Researcher: The target is an HPr family phosphocarrier protein from Bacillota.

Target sequence: MVEEKVVLDNDIGLMGRPAANFIQTAKKFLADVYLERDHKVFNGKSIMSVLSMGAGKGAKFTLRTDGPDEKEALEALLTYLKHDITLY

Starting minibinder sequence: ESRIARMAERLYEKAEELSEEELAELLEEIEKELTSADMYLEFASDFNKLVEEKGGEEDKKLQSIKRKVLKKAEEELEKEIEEEEEEEEQ

Here is the predicted structure of the unmutated complex.
């Protein structure tokens, strides 16, 4: 199990199409993906769960991956959140 | 303020005067305006944020409607993915 703290810097946050693209990336990996914010845990492979987190610009949360490819999953999702999410 | 954001706000504001059944009917009318997965995703995001920011977490009526809205966005995203896969196969 590996984890990293994230601060969103994009205008929309992890909502709308950015959230959908996050989910599609996360589903490429075998590892479980979790987002933790304000003492609540969200399933990072569930669009309903991610949208319910309501993470806007500047939101802070922990990204956690747990599974056979957990390091690869974490790296890919961090790259998405830090770089690719701004493509919208 | 986008048109979709205004529709989400309208649904939220009507929660004070409409029953859960009447809100579901209003949602059905709003859905006629949501013609793409992007619009459903935006609407669901906007409505969820209104419910969370304005203290609707303990309101069972608002929570029920929020779940329906999130579920619909999920369904539309799944349809989009399925349609894209069919186009690639053809």
């Amino acid at each position: 199990m590996v984890e990293e703290k994230v601060v969103l810097d994009n205008d929309i946050g992890l909502m709308g199409r950015p959230a959908a693209n996050f989910i599609q990336t996360a589903k490429k990996f075998l590892a479980d993906v979790y987002l933790e914010r304000d003492h609540k845990v969200f399933n990072g492979k569930s669009i309903m769960s991610v949208l319910s987190m309501g993470a806007g610009k500047g939101a802070k949360f922990t990204l956690r991956t747990d599974g056979p490819d957990e390091k690869e999953a974490l790296e890919a999702l961090l790259t998405y959140l830090k770089h690719d999410i701004t493509l919208y | 303020e986008s048109r979709i954001a205004r529709m989400a706000e309208r649904l939220y504001e009507k929660a004070e005067e409409l029953s859960e059944e009447e809100l579901a009917e209003l949602l059905e009318e709003i859905e006629k305006e949501l013609t793409s997965a992007d619009m459903y995703l935006e609407f669901a995001s906007d409505f969820n944020k209104l419910v969370e920011e304005k203290g609707g977490e303990e309101d069972k009526k608002l929570q029920s409607i929020k779940r329906k809205v999130l579920k619909k966005a999920e369904e539309e995203l799944e349809k989009e993915i399925e349609e894209e896969e069919e186009e690639e196969e053809q």

Modeller: All structures and binding effects here are computed predictions, not measurements.

Researcher: What does E74→A do in the binder?

Modeller: E74, in helix 4, rests against the target's I47 and M48. With alanine, the modelled interaction gets much weaker. A74 keeps M48 but loses I47, suggesting that glutamate's carbon chain usefully covers this hydrophobic patch.

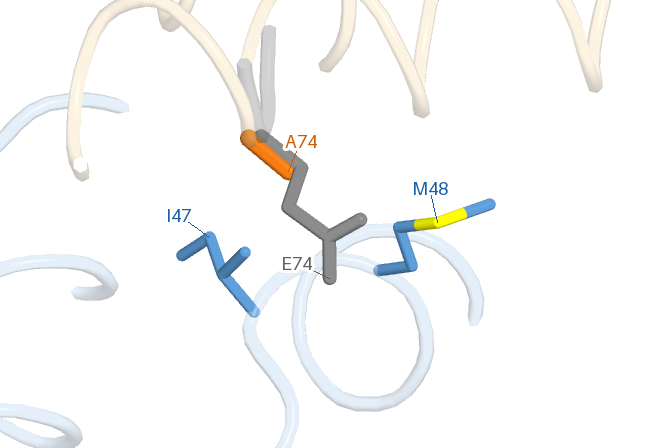
E74→A beside target I47 and M48, with the old side chain gray, the new one orange and target residues blue. Each close-up shows one of several predicted models, with close polar atoms joined by dashes; the discussion ignores those that don't recur across predictions.

Researcher: And E80→F, further along that helix?

Modeller: E80 forms a salt bridge with target R17. The edit is predicted to be strongly deleterious. F80 lies against target R17 and A20 but cannot pair charges. Binder L77 and I81 gain contacts, while L41 loses some and S45 loses its hydrogen bond, so the cost probably extends beyond the salt bridge.

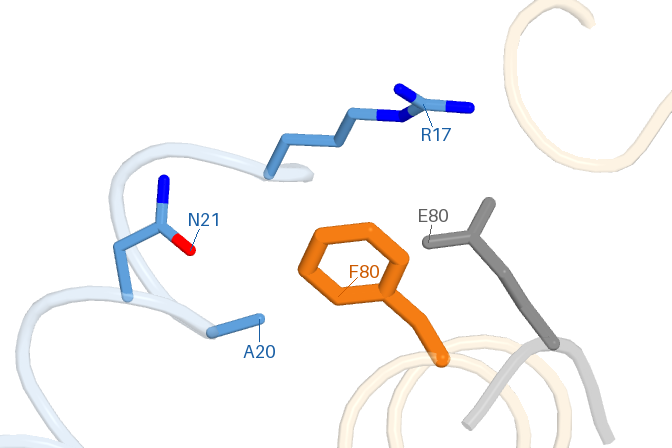
E80→F near target R17, A20 and N21, with the old binder laid onto the new pose.

Researcher: What about L41→N + K71→R?

Modeller: L41, in helix 3, contacts target G16, R17 and I47, while K71, in helix 4, meets target M48. The pair is computed to be highly unfavorable, and no reliable binding arrangement emerges. Replacing a hydrophobic contact with a polar amide is a plausible cause, but neither edit is isolated.

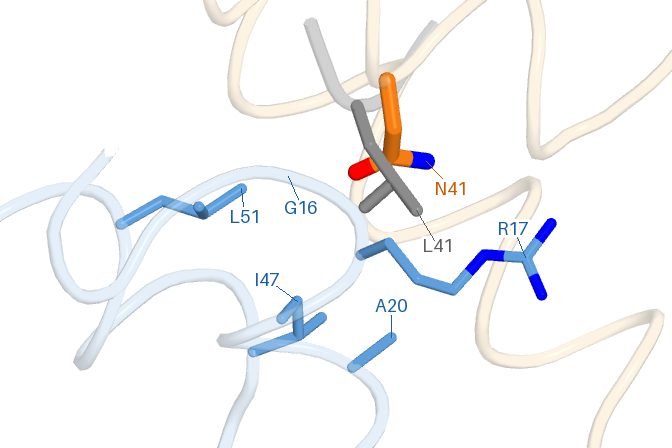
L41→N among target G16, R17, A20, I47 and L51.

Researcher: How does S45→G + L77→Y fare?

Modeller: S45, in helix 3, touches target M15 and hydrogen-bonds to the backbone of target G16. L77, in helix 4, covers target A20 and I47. The modelled interaction becomes far weaker, leaving the binder's placement uncertain. Glycine removes a hydroxyl and tyrosine adds bulk, and either could matter.

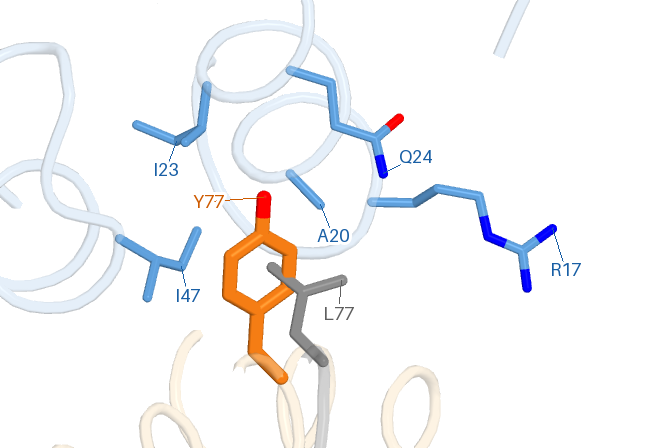
L77→Y near target R17, A20, I23, Q24 and I47.

Researcher: What happens with E1→M + M39→D?

Modeller: Neither E1, at the binder's N-terminus, nor M39, in helix 3, touches the target consistently. The variant is predicted to be beneficial and becomes the parent sequence, on which further edits are made. The new residues also lack lasting contacts, so the interface doesn't explain the gain, and neither edit can be credited alone.

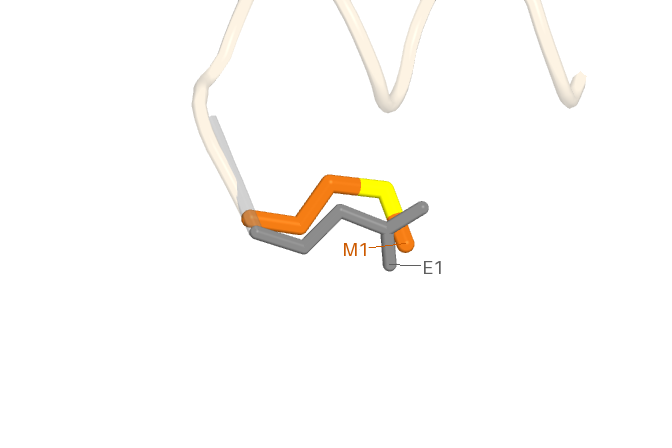
E1→M, with no target residue close enough to draw.

Researcher: And R67→H + E74→P?

Modeller: R67, in helix 4, grazes target M48, and E74 lies over target I47 and M48. This combination is computed to be very unfavorable, with no dependable docked structure. Proline may disrupt the helix, since it lacks a backbone amide hydrogen, though the histidine could contribute too.

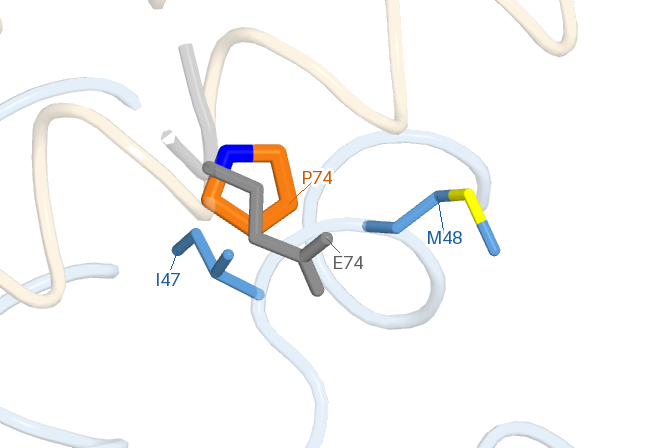
E74→P beside target I47 and M48.

Researcher: What comes of N48→S + L77→Y?

Modeller: Binder N48, in helix 3, hydrogen-bonds to the backbone of target L51 and S52, and L77 contacts target A20 and I47. The pair is predicted to be neutral and isn't kept. S48 touches target S52 without those bonds. Y77 retains leucine's contacts and adds a hydrogen bond to target Q24, while binder E52 gains a salt bridge with target K40. Gains and losses may cancel.

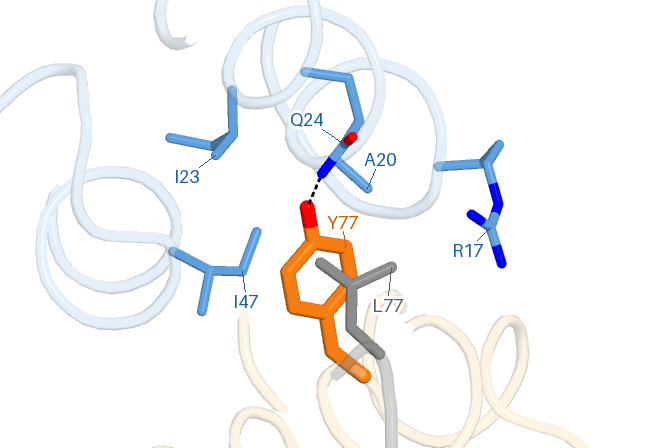
L77→Y with target R17, A20, I23, Q24 and I47.

Researcher: Then what does N48→S do alone?

Modeller: It replaces the same backbone-bonding asparagine, and the modelled interaction gets weaker. Serine still meets target S52 but seems too short to make the bonds. New contacts from binder E52 to target K40 and binder K66 to target S52 don't make up for that. By inference, Y77 compensates in the preceding variant.

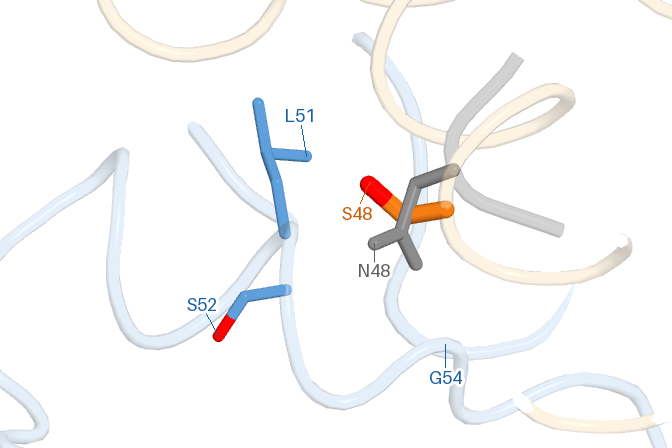
N48→S near target L51, S52 and G54.

Researcher: How about A44→I + E57→D?

Modeller: A44, in helix 3, brushes target L51, and E57, in a loop, forms a salt bridge with target K40. Together the edits are predicted to be strongly deleterious, and the binder cannot be placed with confidence. Isoleucine might crowd the interface, or the shorter aspartate might miss the lysine.

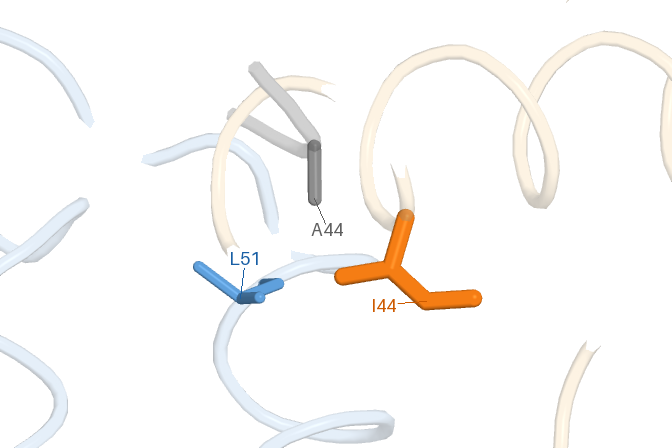
A44→I beside target L51.

Researcher: What is the prediction for N48→S + K49→A?

Modeller: Binder N48 bonds to the target backbone at L51 and S52, while its neighbour K49 has no consistent partner in this parent sequence. The modelled interaction is much weaker. S48 only skims target L51 and S52, and A49 skims target M15 and G54. The missing hydrogen bonds probably account for part of the drop.

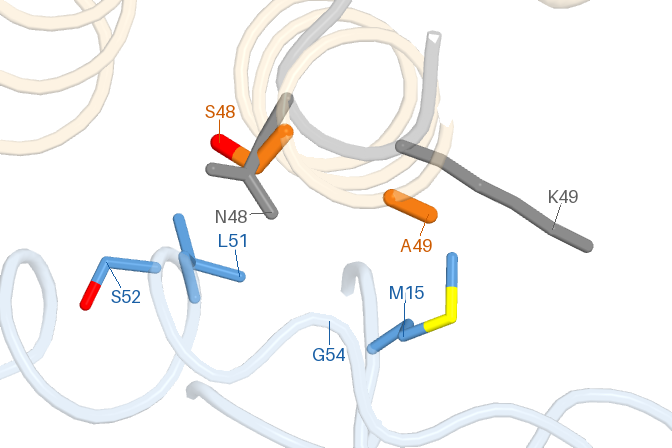
N48→S + K49→A near target M15, L51, S52 and G54.

Researcher: And K49→A by itself?

Modeller: That lysine has no lasting hold on the target. Its replacement is predicted to be neutral, so the parent sequence stays. A49 makes no regular contact either. The lysine appears dispensable while binder N48 is present, but may matter once the asparagine is gone.

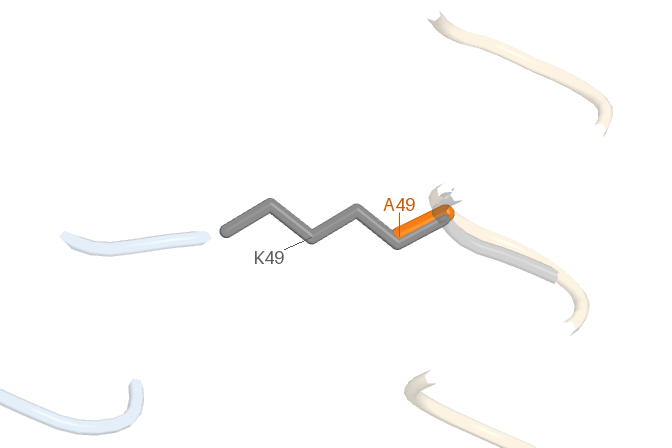
K49→A, with no target residue near enough to show.

Researcher: What does E76→A do?

Modeller: E76 sits in helix 4 without a persistent target contact. The edit is computed to be favorable and joins the parent sequence. A76 doesn't engage the target either, and binder N48 loses its hydrogen bond to target S52, so contacts don't explain the result. Alanine's preference for helices might help.

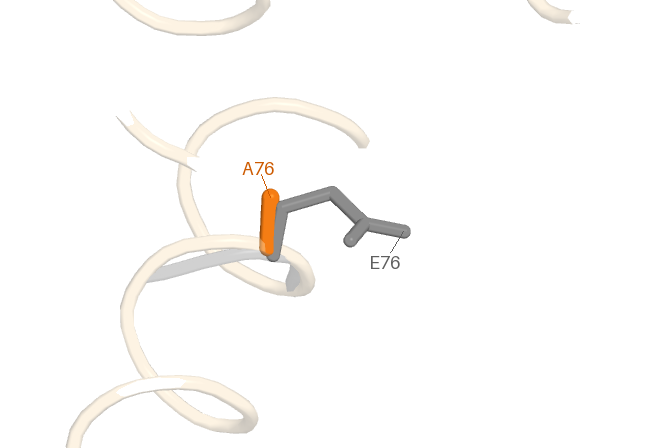
E76→A, with no target residue within drawing range.

Researcher: How does S45→H turn out?

Modeller: S45 lies against target M15 and bonds to the backbone of target G16. Histidine makes the modelled interaction far weaker, and no trustworthy complex is predicted. The ring is probably too large for a site so close to the target's backbone.

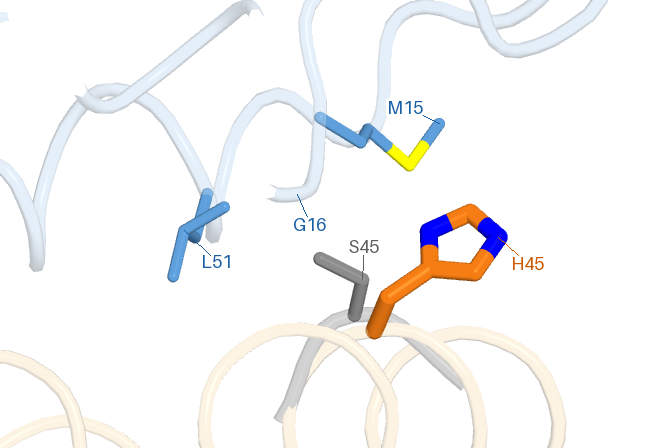
S45→H near target M15, G16 and L51.

Researcher: What about E74→A in the current parent sequence?

Modeller: E74 still spans target I47 and M48. The edit is again predicted to be deleterious, though less severely than in the starting design. Alanine once more reaches only M48, which supports the idea that side-chain length matters here.

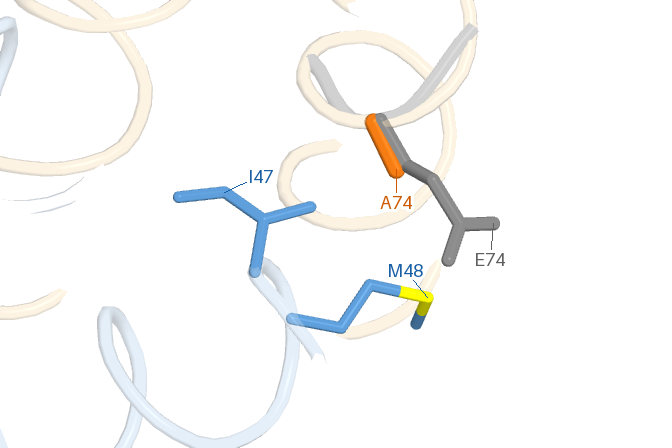
E74→A next to target I47 and M48.

Researcher: And N48→S in this background?

Modeller: Binder N48 now bonds to the backbone of target L51 and leans on target S52. Serine is computed to be unfavorable. It only grazes those residues, and although binder K66 gains a hydrogen bond to the backbone of target S52, that apparently cannot replace asparagine's contribution.

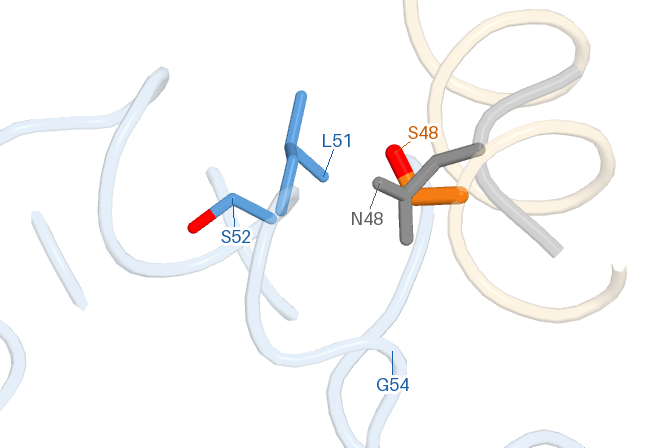
N48→S beside target L51, S52 and G54.

Researcher: What happens with N48→S + I81→L?

Modeller: Binder N48 has those same contacts, and I81, in helix 4, rests on target Q24. The modelled interaction gets weaker. S48 touches target S52 without the bond to L51, and L81 only just reaches target Q24. Serine alone has a similar predicted cost, so leucine's share is unclear, but it offers no evident rescue.

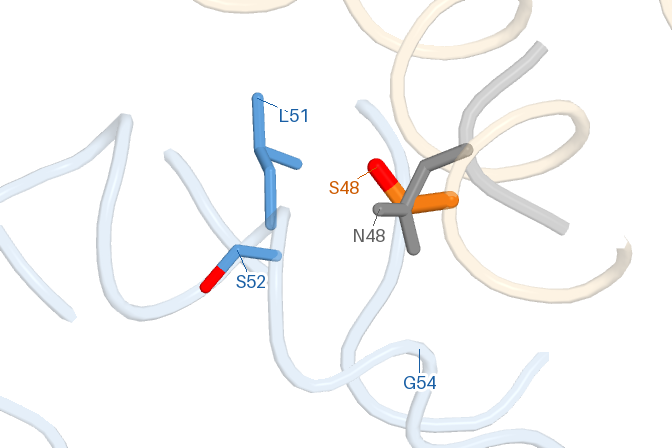
N48→S with target L51, S52 and G54.

Researcher: How does S45→G + E88→A compare?

Modeller: S45 engages target M15 and G16, whereas E88, late in helix 4, has no regular target partner. This variant is predicted to be deleterious. G45 loses the hydrogen bond and retains only slight contact with M15, while A88 stays unengaged. That points toward the glycine, which can also loosen a helix, although the edits aren't separated.

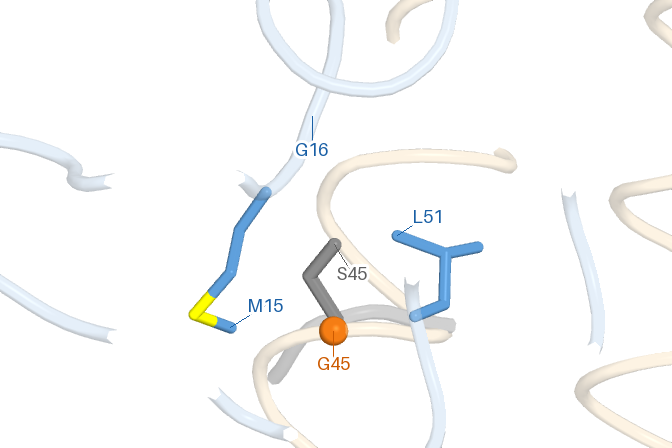
S45→G near target M15, G16 and L51.

Researcher: And E52→D + L77→I?

Modeller: Binder E52, in helix 3, lightly touches target S52, M53 and G54, and L77 covers target A20 and I47. The pair is computed to be highly unfavorable. D52 brushes only target S52, and I77 keeps A20 but loses I47. Aspartate is shorter and isoleucine branches nearer the backbone, so lost reach at either position could be responsible.

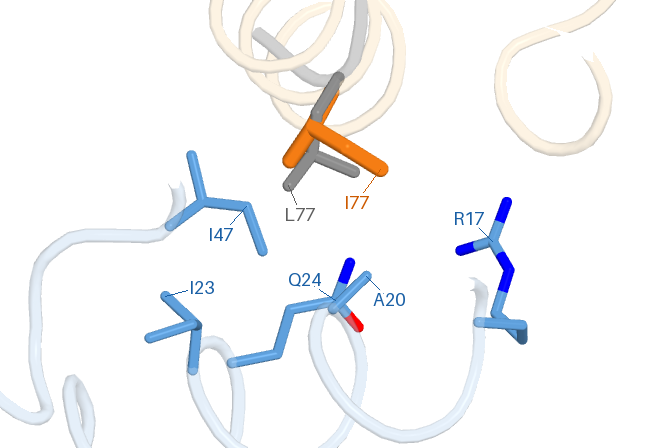
L77→I among target R17, A20, I23, Q24 and I47.

Researcher: Which design is best overall?

Modeller: It carries E1→M + M39→D + E76→A. Its modelled interaction is stronger than the starting design's and its interface is confidently predicted, although none of those edits makes a persistent target contact.

Final sequence: MSRIARMAERLYEKAEELSEEELAELLEEIEKELTSADDYLEFASDFNKLVEEKGGEEDKKLQSIKRKVLKKAEEALEKEIEEEEEEEEQ

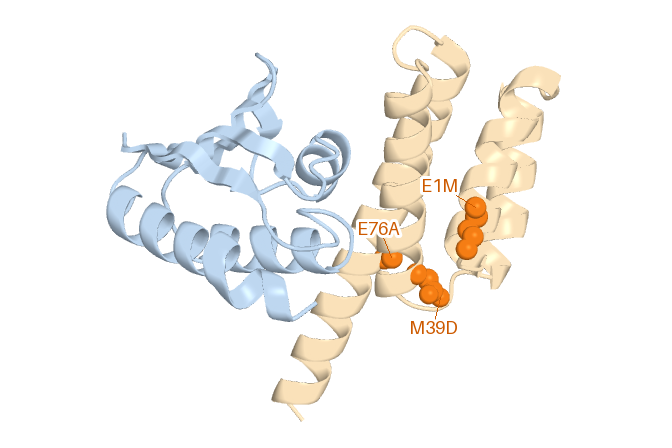
The whole final complex, with the target pale blue, the binder pale orange and side chains that differ from the start as orange spheres.

Researcher: So what does this target want from a binder?

Modeller: The predictions favor two helices covering the target's hydrophobic A20, I47, M48 and L51, using binder L41, L70 and L77 and the long side chains of K71 and E74. Binder I81 adds contact with target Q24, which tyrosine at binder position 77 can also reach in one variant. Around that patch they favor acids: binder D38 and E80 for target R17, and binder E57 for target K40. Hydrogen bonds to the target's backbone come from a small serine at binder position 45 and an asparagine at 48.

The single edits argue against shortening binder N48 to serine or E74 to alanine, putting histidine at 45, or trading the charge at 80 for phenylalanine. Paired edits suggest, less firmly, avoiding a polar residue at 41, bulk at 44, glycine at 45, proline at 74 and isoleucine at 77. The predictions favor keeping the contact residues intact and seeking gains at positions outside the interface.